Nanobody design against an Archease domain-containing protein from Streptosporangiales

Target sequence: MVSSGYRAIPRAAGLVVEAWGDSREECLAEAVRAVVDSFAEIGDAVPDGSVEFALAVRDDDALLLTVLDEVIDQIQVEERVPVDVSIDEGTGIAMGEFEIRLATVPLEAVREVGALPEAVQPAGSWFRRESGVWRAHALIEV

Starting nanobody, numbered sequentially: EVQLVESGGGLVQAGGSLRLSCVASGIINDSSFLAWYRQPPGNERDWVATIHGKLILYADSVKGRFTVSRDNAKNTLYLQMNSLEPEDTATYYCWDARRKIWGQGTLVTVSS

Predicted starting complex, target first:
Amino acid sequence: MVSSGYRAIPRAAGLVVEAWGDSREECLAEAVRAVVDSFAEIGDAVPDGSVEFALAVRDDDALLLTVLDEVIDQIQVEERVPVDVSIDEGTGIAMGEFEIRLATVPLEAVREVGALPEAVQPAGSWFRRESGVWRAHALIEV
Amino acid sequence: EVQLVESGGGLVQAGGSLRLSCVASGIINDSSFLAWYRQPPGNERDWVATIHGKLILYADSVKGRFTVSRDNAKNTLYLQMNSLEPEDTATYYCWDARRKIWGQGTLVTVSS
């Protein structure tokens, strides 16, 4: 078992997010934390909302990109900050293959300490399992 | 309850073009999380393209040939398919990821 983690690397025009974990869910959660921590201190804010969506995809790169794009949409359009991610892999044929749930707090409830993320760039972003460890790499415009 | 209805499928010669439509009975806007999938005969449903805000993604197998677009005024998602190949034969479905609903599908058959 490897410890999950993330790092965010500032660049002239944005942010490089790297994340890792023992599962798809853990790694995605770390990638979301990397984006959020780049601009916000959550403090004691407690989630009071959620958003759910489902993806029937087999492309992990697309999974990463679509999850991060929804995170950014929550921040930019809904003025809410995702603070937790859960993934349920569906077992029913009426459900998508992944059910994603983001727990959110109001943007006004956090301390903004950096630039708000504006977009995820598809080029150069990837998500895959290597040698038993899930790894994610994403380019974020700020 | 929102429904999605695909149309525009049919029989086309290889190299041809089709435009698929997916009409929603509810609101489609810039925050809508929409996608196209396809299911080839005897195979699993496979992702084709996604549109969500500024994010537009395509499966490698369709890049450069297919274009997804959205007309919010008509609550309609489109898939423009050019340079069609026999391997593109499938039932095409639209998907609303937030509402978690599929359309009923429209069949595309590409003959050699």
């Amino acid at each position: 078992m490897v410890s999950s983690g993330y790092r965010a690397i500032p660049r002239a025009a944005g942010l490089v997010v790297e994340a890792w974990g023992d599962s798809r869910e853990e790694c995605l959660a770390e990638a979301v934390r990397a984006v959020v921590d780049s601009f916000a201190e959550i403090g004691d804010a407690v989630p009071d909302g959620s958003v759910e969506f489902a993806l029937a995809v087999r492309d992990d790169d697309a999974l990463l990109l679509t999850v991060l794009d929804e995170v950014i949409d929550q921040i930019q359009v809904e003025e809410r900050v995702p603070v937790d991610v859960s993934i349920d892999e569906g077992t029913g044929i009426a459900m998508g293959e992944f059910e994603i749930r983001l727990a959110t707090v109001p943007l006004e409830a956090v301390r903004e300490v950096g630039a708000l993320p504006e977009a995820v760039q598809p080029a150069g972003s990837w998500f895959r399992r290597e040698s038993g460890v899930w790894r994610a790499h994403a380019l974020i415009e700020v | 309850e929102v429904q999605l209805v695909e149309s525009g499928g049919g029989l086309v010669q290889a190299g041809g073009s089709l435009r698929l439509s997916c009409v929603a009975s509810g609101i489609i806007n810039d925050s809508s999380f929409l996608a196209w999938y396809r299911q080839p005969p005897g195979n699993e449903r496979d992702w084709v393209a996604t549109i969500h805000g500024k994010l537009i993604l395509y499966a490698d197998s369709v890049k450069g040939r297919f274009t997804v677009s959205r007309d919010n005024a008509k609550n309609t998602l489109y898939l423009q398919m050019n340079s069609l190949e026999p391997e593109d034969t499938a039932t095409y479905y639209c998907w609303d990821a937030r509402r978690k609903i599929w359309g009923q599908g429209t069949l595309v058959t590409v003959s050699s």

All structures and outcomes here were computed from predicted models of the binding interface, and none was measured.

Design 1. T50Y/A97W was made on the starting nanobody, the initial reference. Binder Thr50 had grazed target Thr66, and binder Ala97 had shared a backbone hydrogen bond with target Ala54. The design ranked far lower. No reliable binding pose emerged, possibly because there was too little room for an aromatic ring at one or both positions.

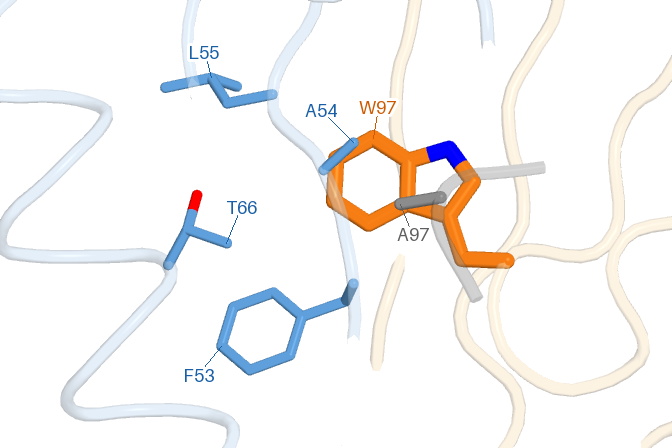
A97W beside target Phe53, Ala54, Leu55 and Thr66, with the old side chain gray, the new one orange and target residues blue. Dashes in these pictures mark polar contacts in a single prediction; the text follows the consensus of the predictions, so the two can differ.

Design 2. S31D/A97G/R98P changed CDR1 and CDR3 together. Binder Ser31 had hydrogen-bonded to target Asp73, Ala97 had paired with the backbone of target Ala54, and Arg98 had formed salt bridges with target Glu70 and Asp73. The mutations were expected to reduce affinity greatly, and the complex could not be modelled with confidence. Adding an acid and removing a base beside an acidic patch may have contributed, as may an altered CDR3 backbone.

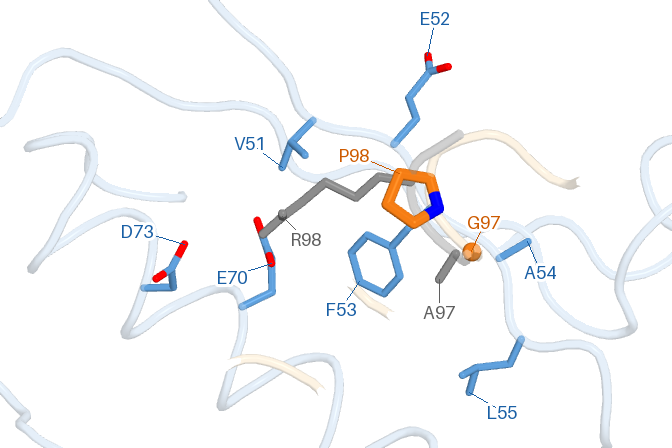
R98P and A97G with target Phe53, Ala54, Glu70 and Asp73.

Design 3. K54R replaced a CDR2 lysine that had no consistent contact with the target. The design ranked about level with the reference and was not kept. Binder Arg54 reached target Glu141 through a salt bridge, which apparently added little, as is common for charge pairs exposed to water.

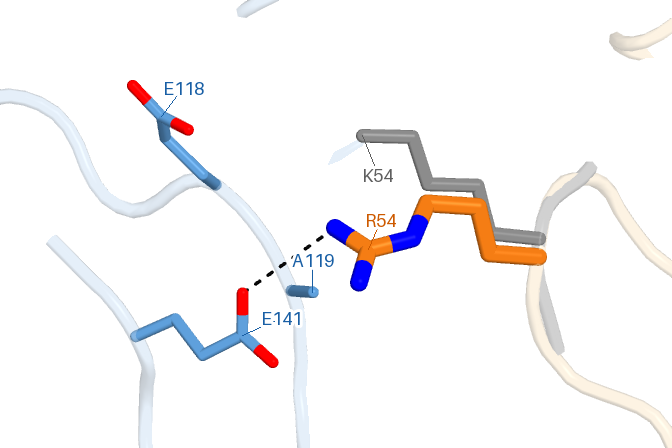
K54R near target Glu118, Ala119 and Glu141.

Design 4. Y58E put an acid in place of binder Tyr58, which also lacked a stable partner on the target. The ranking was essentially unchanged, and the reference stayed. The glutamate found no lasting contact either, suggesting that this position mattered little to the interface.

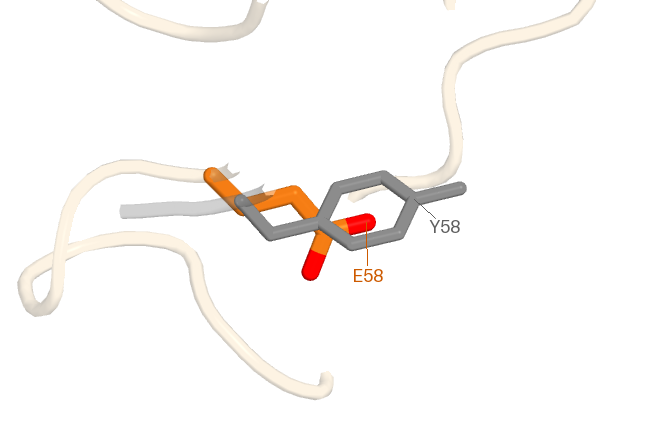
Y58E, with no target residue close enough to be drawn.

Design 5. K100N replaced a CDR3 lysine that had formed salt bridges with target Glu52 and Glu99 while lying against target Phe53 and Ala54. Predicted affinity fell sharply. The asparagine made no sustained contact, and binder Trp95 lost its hydrogen bond to the backbone of target Ala54, though it now touched target Ala56. Lysine's charge and reach probably both helped hold CDR3 against the target strand.

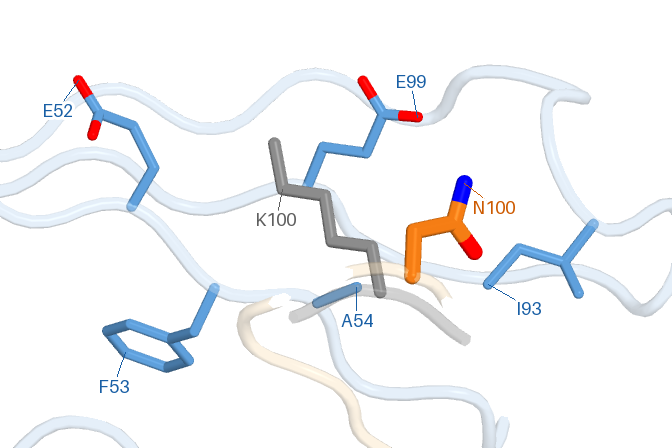
K100N with target Glu52, Phe53, Ala54 and Glu99.

Design 6. L57K introduced a charge where binder Leu57 had nestled against target Ala62, Leu65 and Pro122. This design ranked far below the reference. The lysine paired with target Asp69 instead, and the pose shifted: binder Arg45 and Trp102 met target Ile93, while binder Ser31, Tyr37 and Asp46 lost their polar links to target Asp73, Ala56 and Arg58, respectively. The nonpolar patch seemed to need a nonpolar partner.

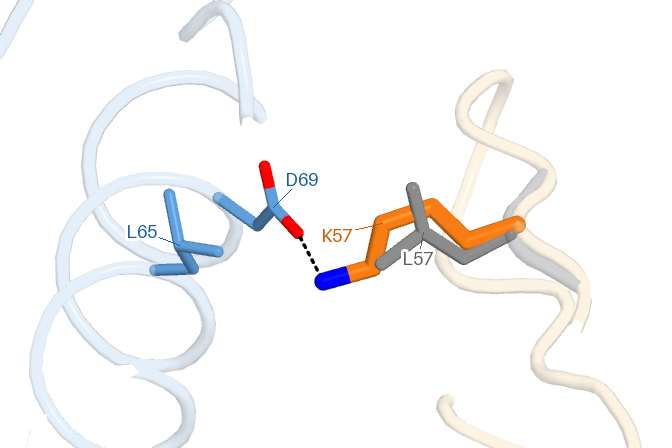
L57K with target Leu65 and Asp69, the old binder superimposed on the new pose.

Design 7. F33W/T50A/R98K altered all three CDRs. Binder Phe33 had rested on target Phe53, Leu55 and Thr66, Thr50 had brushed target Thr66, and Arg98 had paired with target Glu70 and Asp73. A large reduction in affinity was expected, and no dependable pose was found. Crowding by the tryptophan was one plausible cause, but its effect could not be separated from the others.

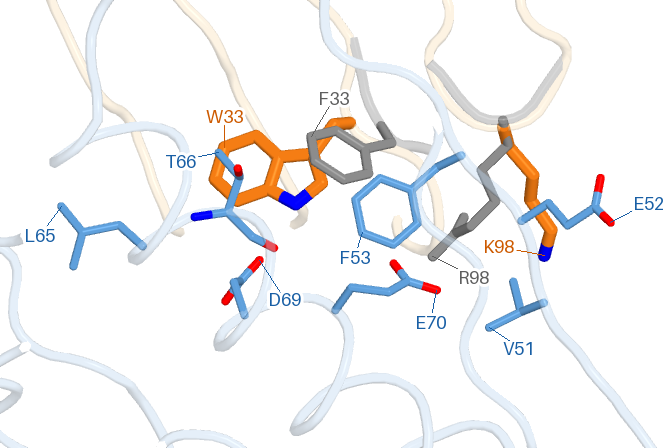
F33W and R98K, overlaid on the reference pose, with target Phe53, Thr66 and Glu70.

Design 8. L55G removed a CDR2 side chain that had lain across target Leu65, Thr66 and Asp69. The design ranked lower. The glycine only skimmed target Asp69, and although binder Phe33 gained contact with target Glu70, binder Ser31, Asp46 and Leu57 lost their respective interactions with target Asp73, Arg58 and Ala62. The leucine probably helped seat CDR2 on the target helix.

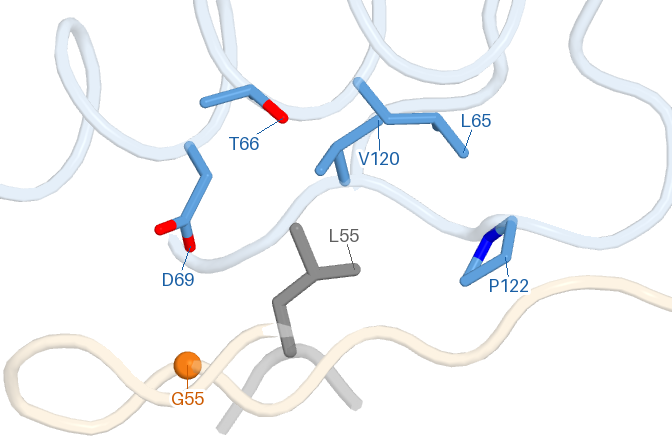
L55G with target Leu65, Thr66, Asp69 and Pro122.

Design 9. R98G took away the binder arginine that had bridged target Glu70 and Asp73. It was expected to reduce affinity by a wide margin. The glycine made only glancing contact with target Glu52 and Phe53, and binder Lys100 no longer rested on target Phe53. The acidic helix likely needed a positive partner here, and glycine may also have loosened the loop.

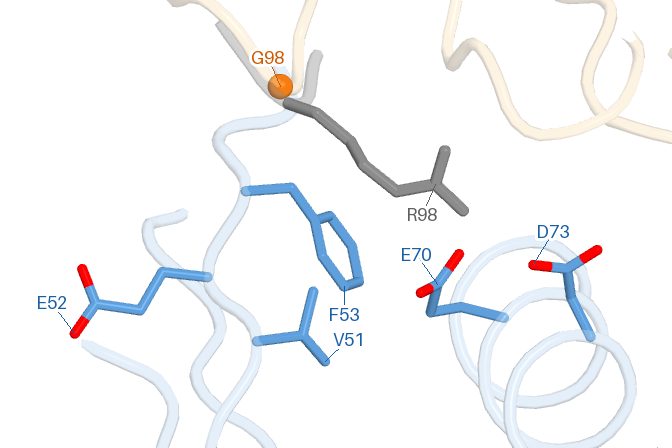
R98G with target Glu52, Phe53, Glu70 and Asp73.

Design 10. S31R/F33Y/L55A changed binder Ser31, which had hydrogen-bonded to target Asp73; Phe33, which had touched target Phe53, Leu55 and Thr66; and Leu55, which had covered target Leu65, Thr66 and Asp69. The combination ranked far lower, with a pose too uncertain to interpret. A hydroxyl in a largely nonpolar site or the trimmed leucine could have been costly, though the new arginine could not be excluded.

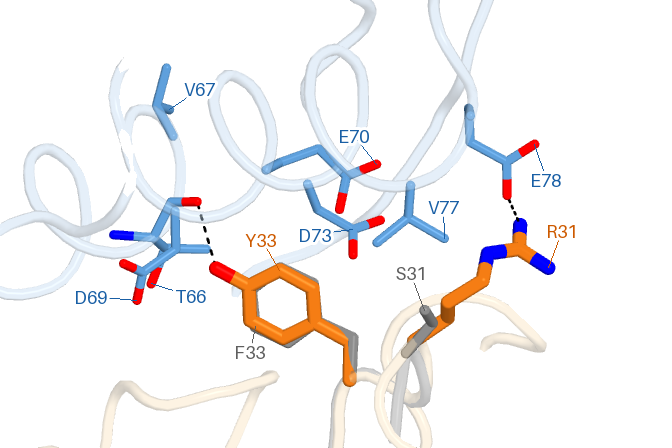
F33Y and S31R with target Thr66, Glu70 and Asp73.

Design 11. L55H/L57W exchanged the CDR2 leucines for aromatic residues. Between them, the leucines had covered target Ala62, Leu65, Thr66, Asp69 and Pro122. Expected affinity dropped steeply, and the nanobody could not be placed reliably. Histidine's polarity, tryptophan's bulk or both may have been a poor match for this surface.

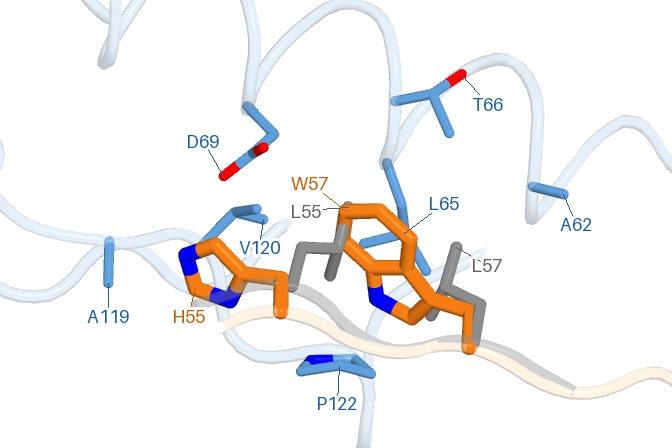
L57W and L55H, overlaid on the reference pose, with target Ala62, Leu65, Asp69 and Pro122.

Design 12. F33L/K54R replaced binder Phe33, which had sat against target Phe53, Leu55 and Thr66, and binder Lys54, which had no regular partner. The design ranked higher and became the reference. Leu33 kept the phenylalanine's partners, Arg54 made no persistent contact, and binder Leu55 lost touch with target Thr66. Since K54R alone had been neutral, F33L probably supplied the gain, perhaps because a smaller, more flexible side chain fitted more easily between the target's strand and helix.

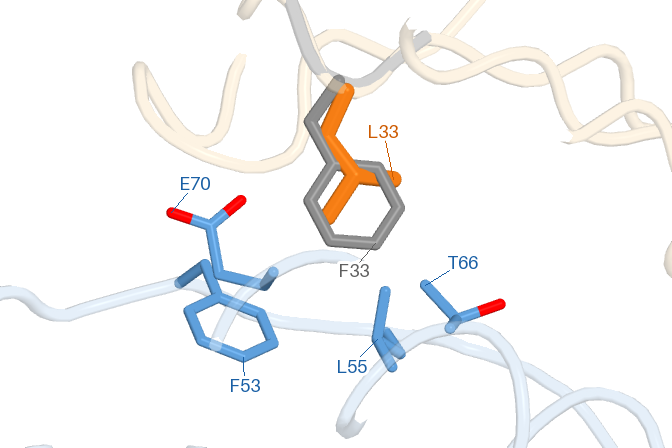
F33L with target Phe53, Leu55, Thr66 and Glu70.

Design 13. G53R added a long, basic side chain at binder Gly53, which had not engaged the target consistently. The mutation was expected to enhance affinity and was carried into the new reference. Arg53 formed a salt bridge with target Asp69, lay against target Asp73 and hydrogen-bonded to the backbone of target Glu118. It likely helped by bringing positive charge to the acidic helix without giving up an existing contact.

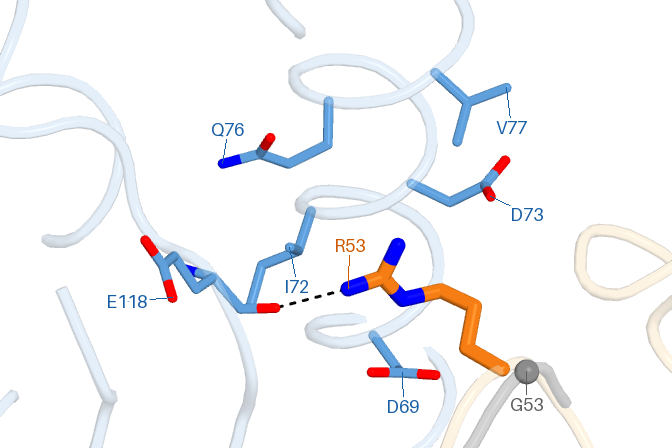
G53R with target Asp69, Ile72, Asp73 and Glu118.

Design 14. L57R replaced the binder leucine that had contacted target Ala62, Leu65 and Pro122. The design ranked far below the reference and was dropped. It yielded no trustworthy pose, but together with L57K it suggested that a long, charged side chain was unsuited to this hydrophobic spot, despite the acids nearby.

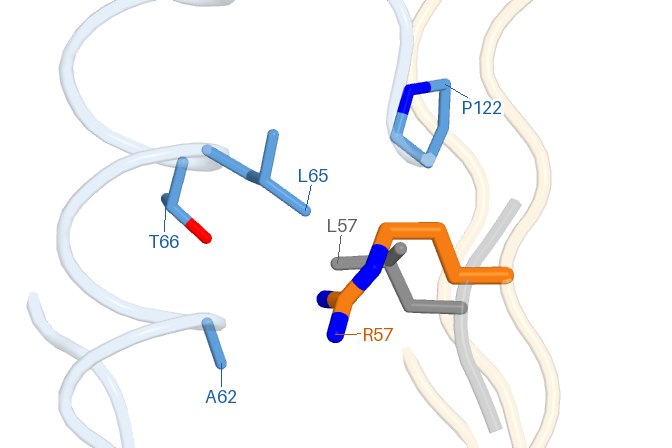
L57R with target Ala62, Leu65, Thr66 and Pro122.

Design 15. Y58E/W95Y/R98K changed CDR2 and CDR3. Binder Tyr58 had lacked a stable contact, Trp95 had touched target Ala54 and hydrogen-bonded to its backbone, and Arg98 had paired with target Glu70 and Asp73. This design ranked higher, and all three mutations were kept. Tyr95 and Lys98 reproduced their predecessors' interactions and Glu58 remained unengaged, so the contacts did not explain the gain. The earlier neutral result for Y58E pointed toward the CDR3 mutations, but neither was tested alone.

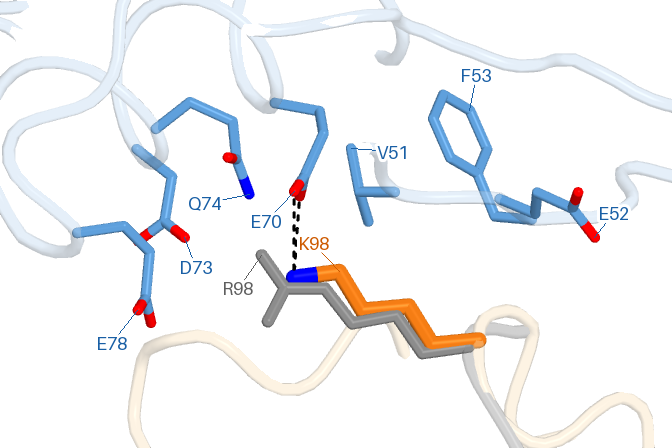
R98K with target Phe53, Glu70 and Asp73.

Design 15 was the best overall. It carried F33L/G53R/K54R/Y58E/W95Y/R98K, ranked far higher than the starting nanobody and had a confidently predicted interface.

Final sequence: EVQLVESGGGLVQAGGSLRLSCVASGIINDSSLLAWYRQPPGNERDWVATIHRRLILEADSVKGRFTVSRDNAKNTLYLQMNSLEPEDTATYYCYDAKRKIWGQGTLVTVSS

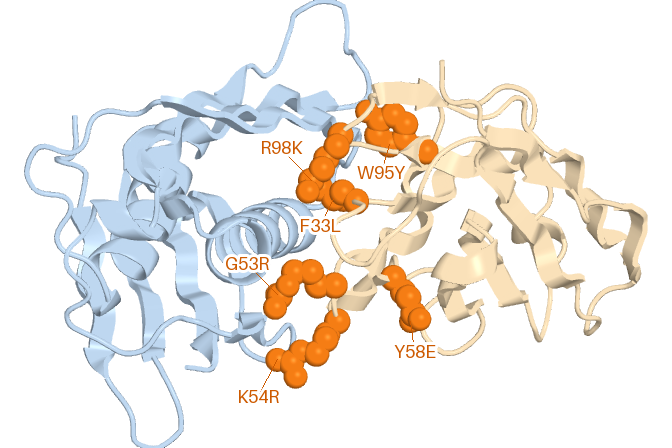
The whole final complex, with the target pale blue, the binder pale orange and side chains that differ from the start as orange spheres.

The predictions favored a binder that met the target's acidic helix with positive and polar side chains. Binder Arg53 paired with target Asp69 and Asp73 in the final model, lysine or arginine at binder position 98 bridged target Glu70 and Asp73, and binder Ser31 and His52 added hydrogen bonds. The neighboring nonpolar surfaces favored leucines: binder Leu33 against target Phe53, Leu55 and Thr66, and binder Leu55 and Leu57 around target Leu65 and Pro122.

Along the target strand, the models favored binder Lys100 for reaching target Glu52 and Glu99. The backbone of target Ala54 was held by the backbone of binder Ala97 and by a hydrogen-bonding aromatic, tyrosine or tryptophan, at position 95. Framework Tyr37, Glu44, Asp46 and Trp47 met the target between Ala56 and Ala62, though none was varied. Binder positions 54 and 58 tolerated the substitutions tried.

The predictions disfavored positive charge at binder position 57, glycine at 55 or 98, and asparagine in place of Lys100. Larger aromatics at 33, 50, 57 and 97 appeared only in low-ranking combinations, so the evidence against each was weaker.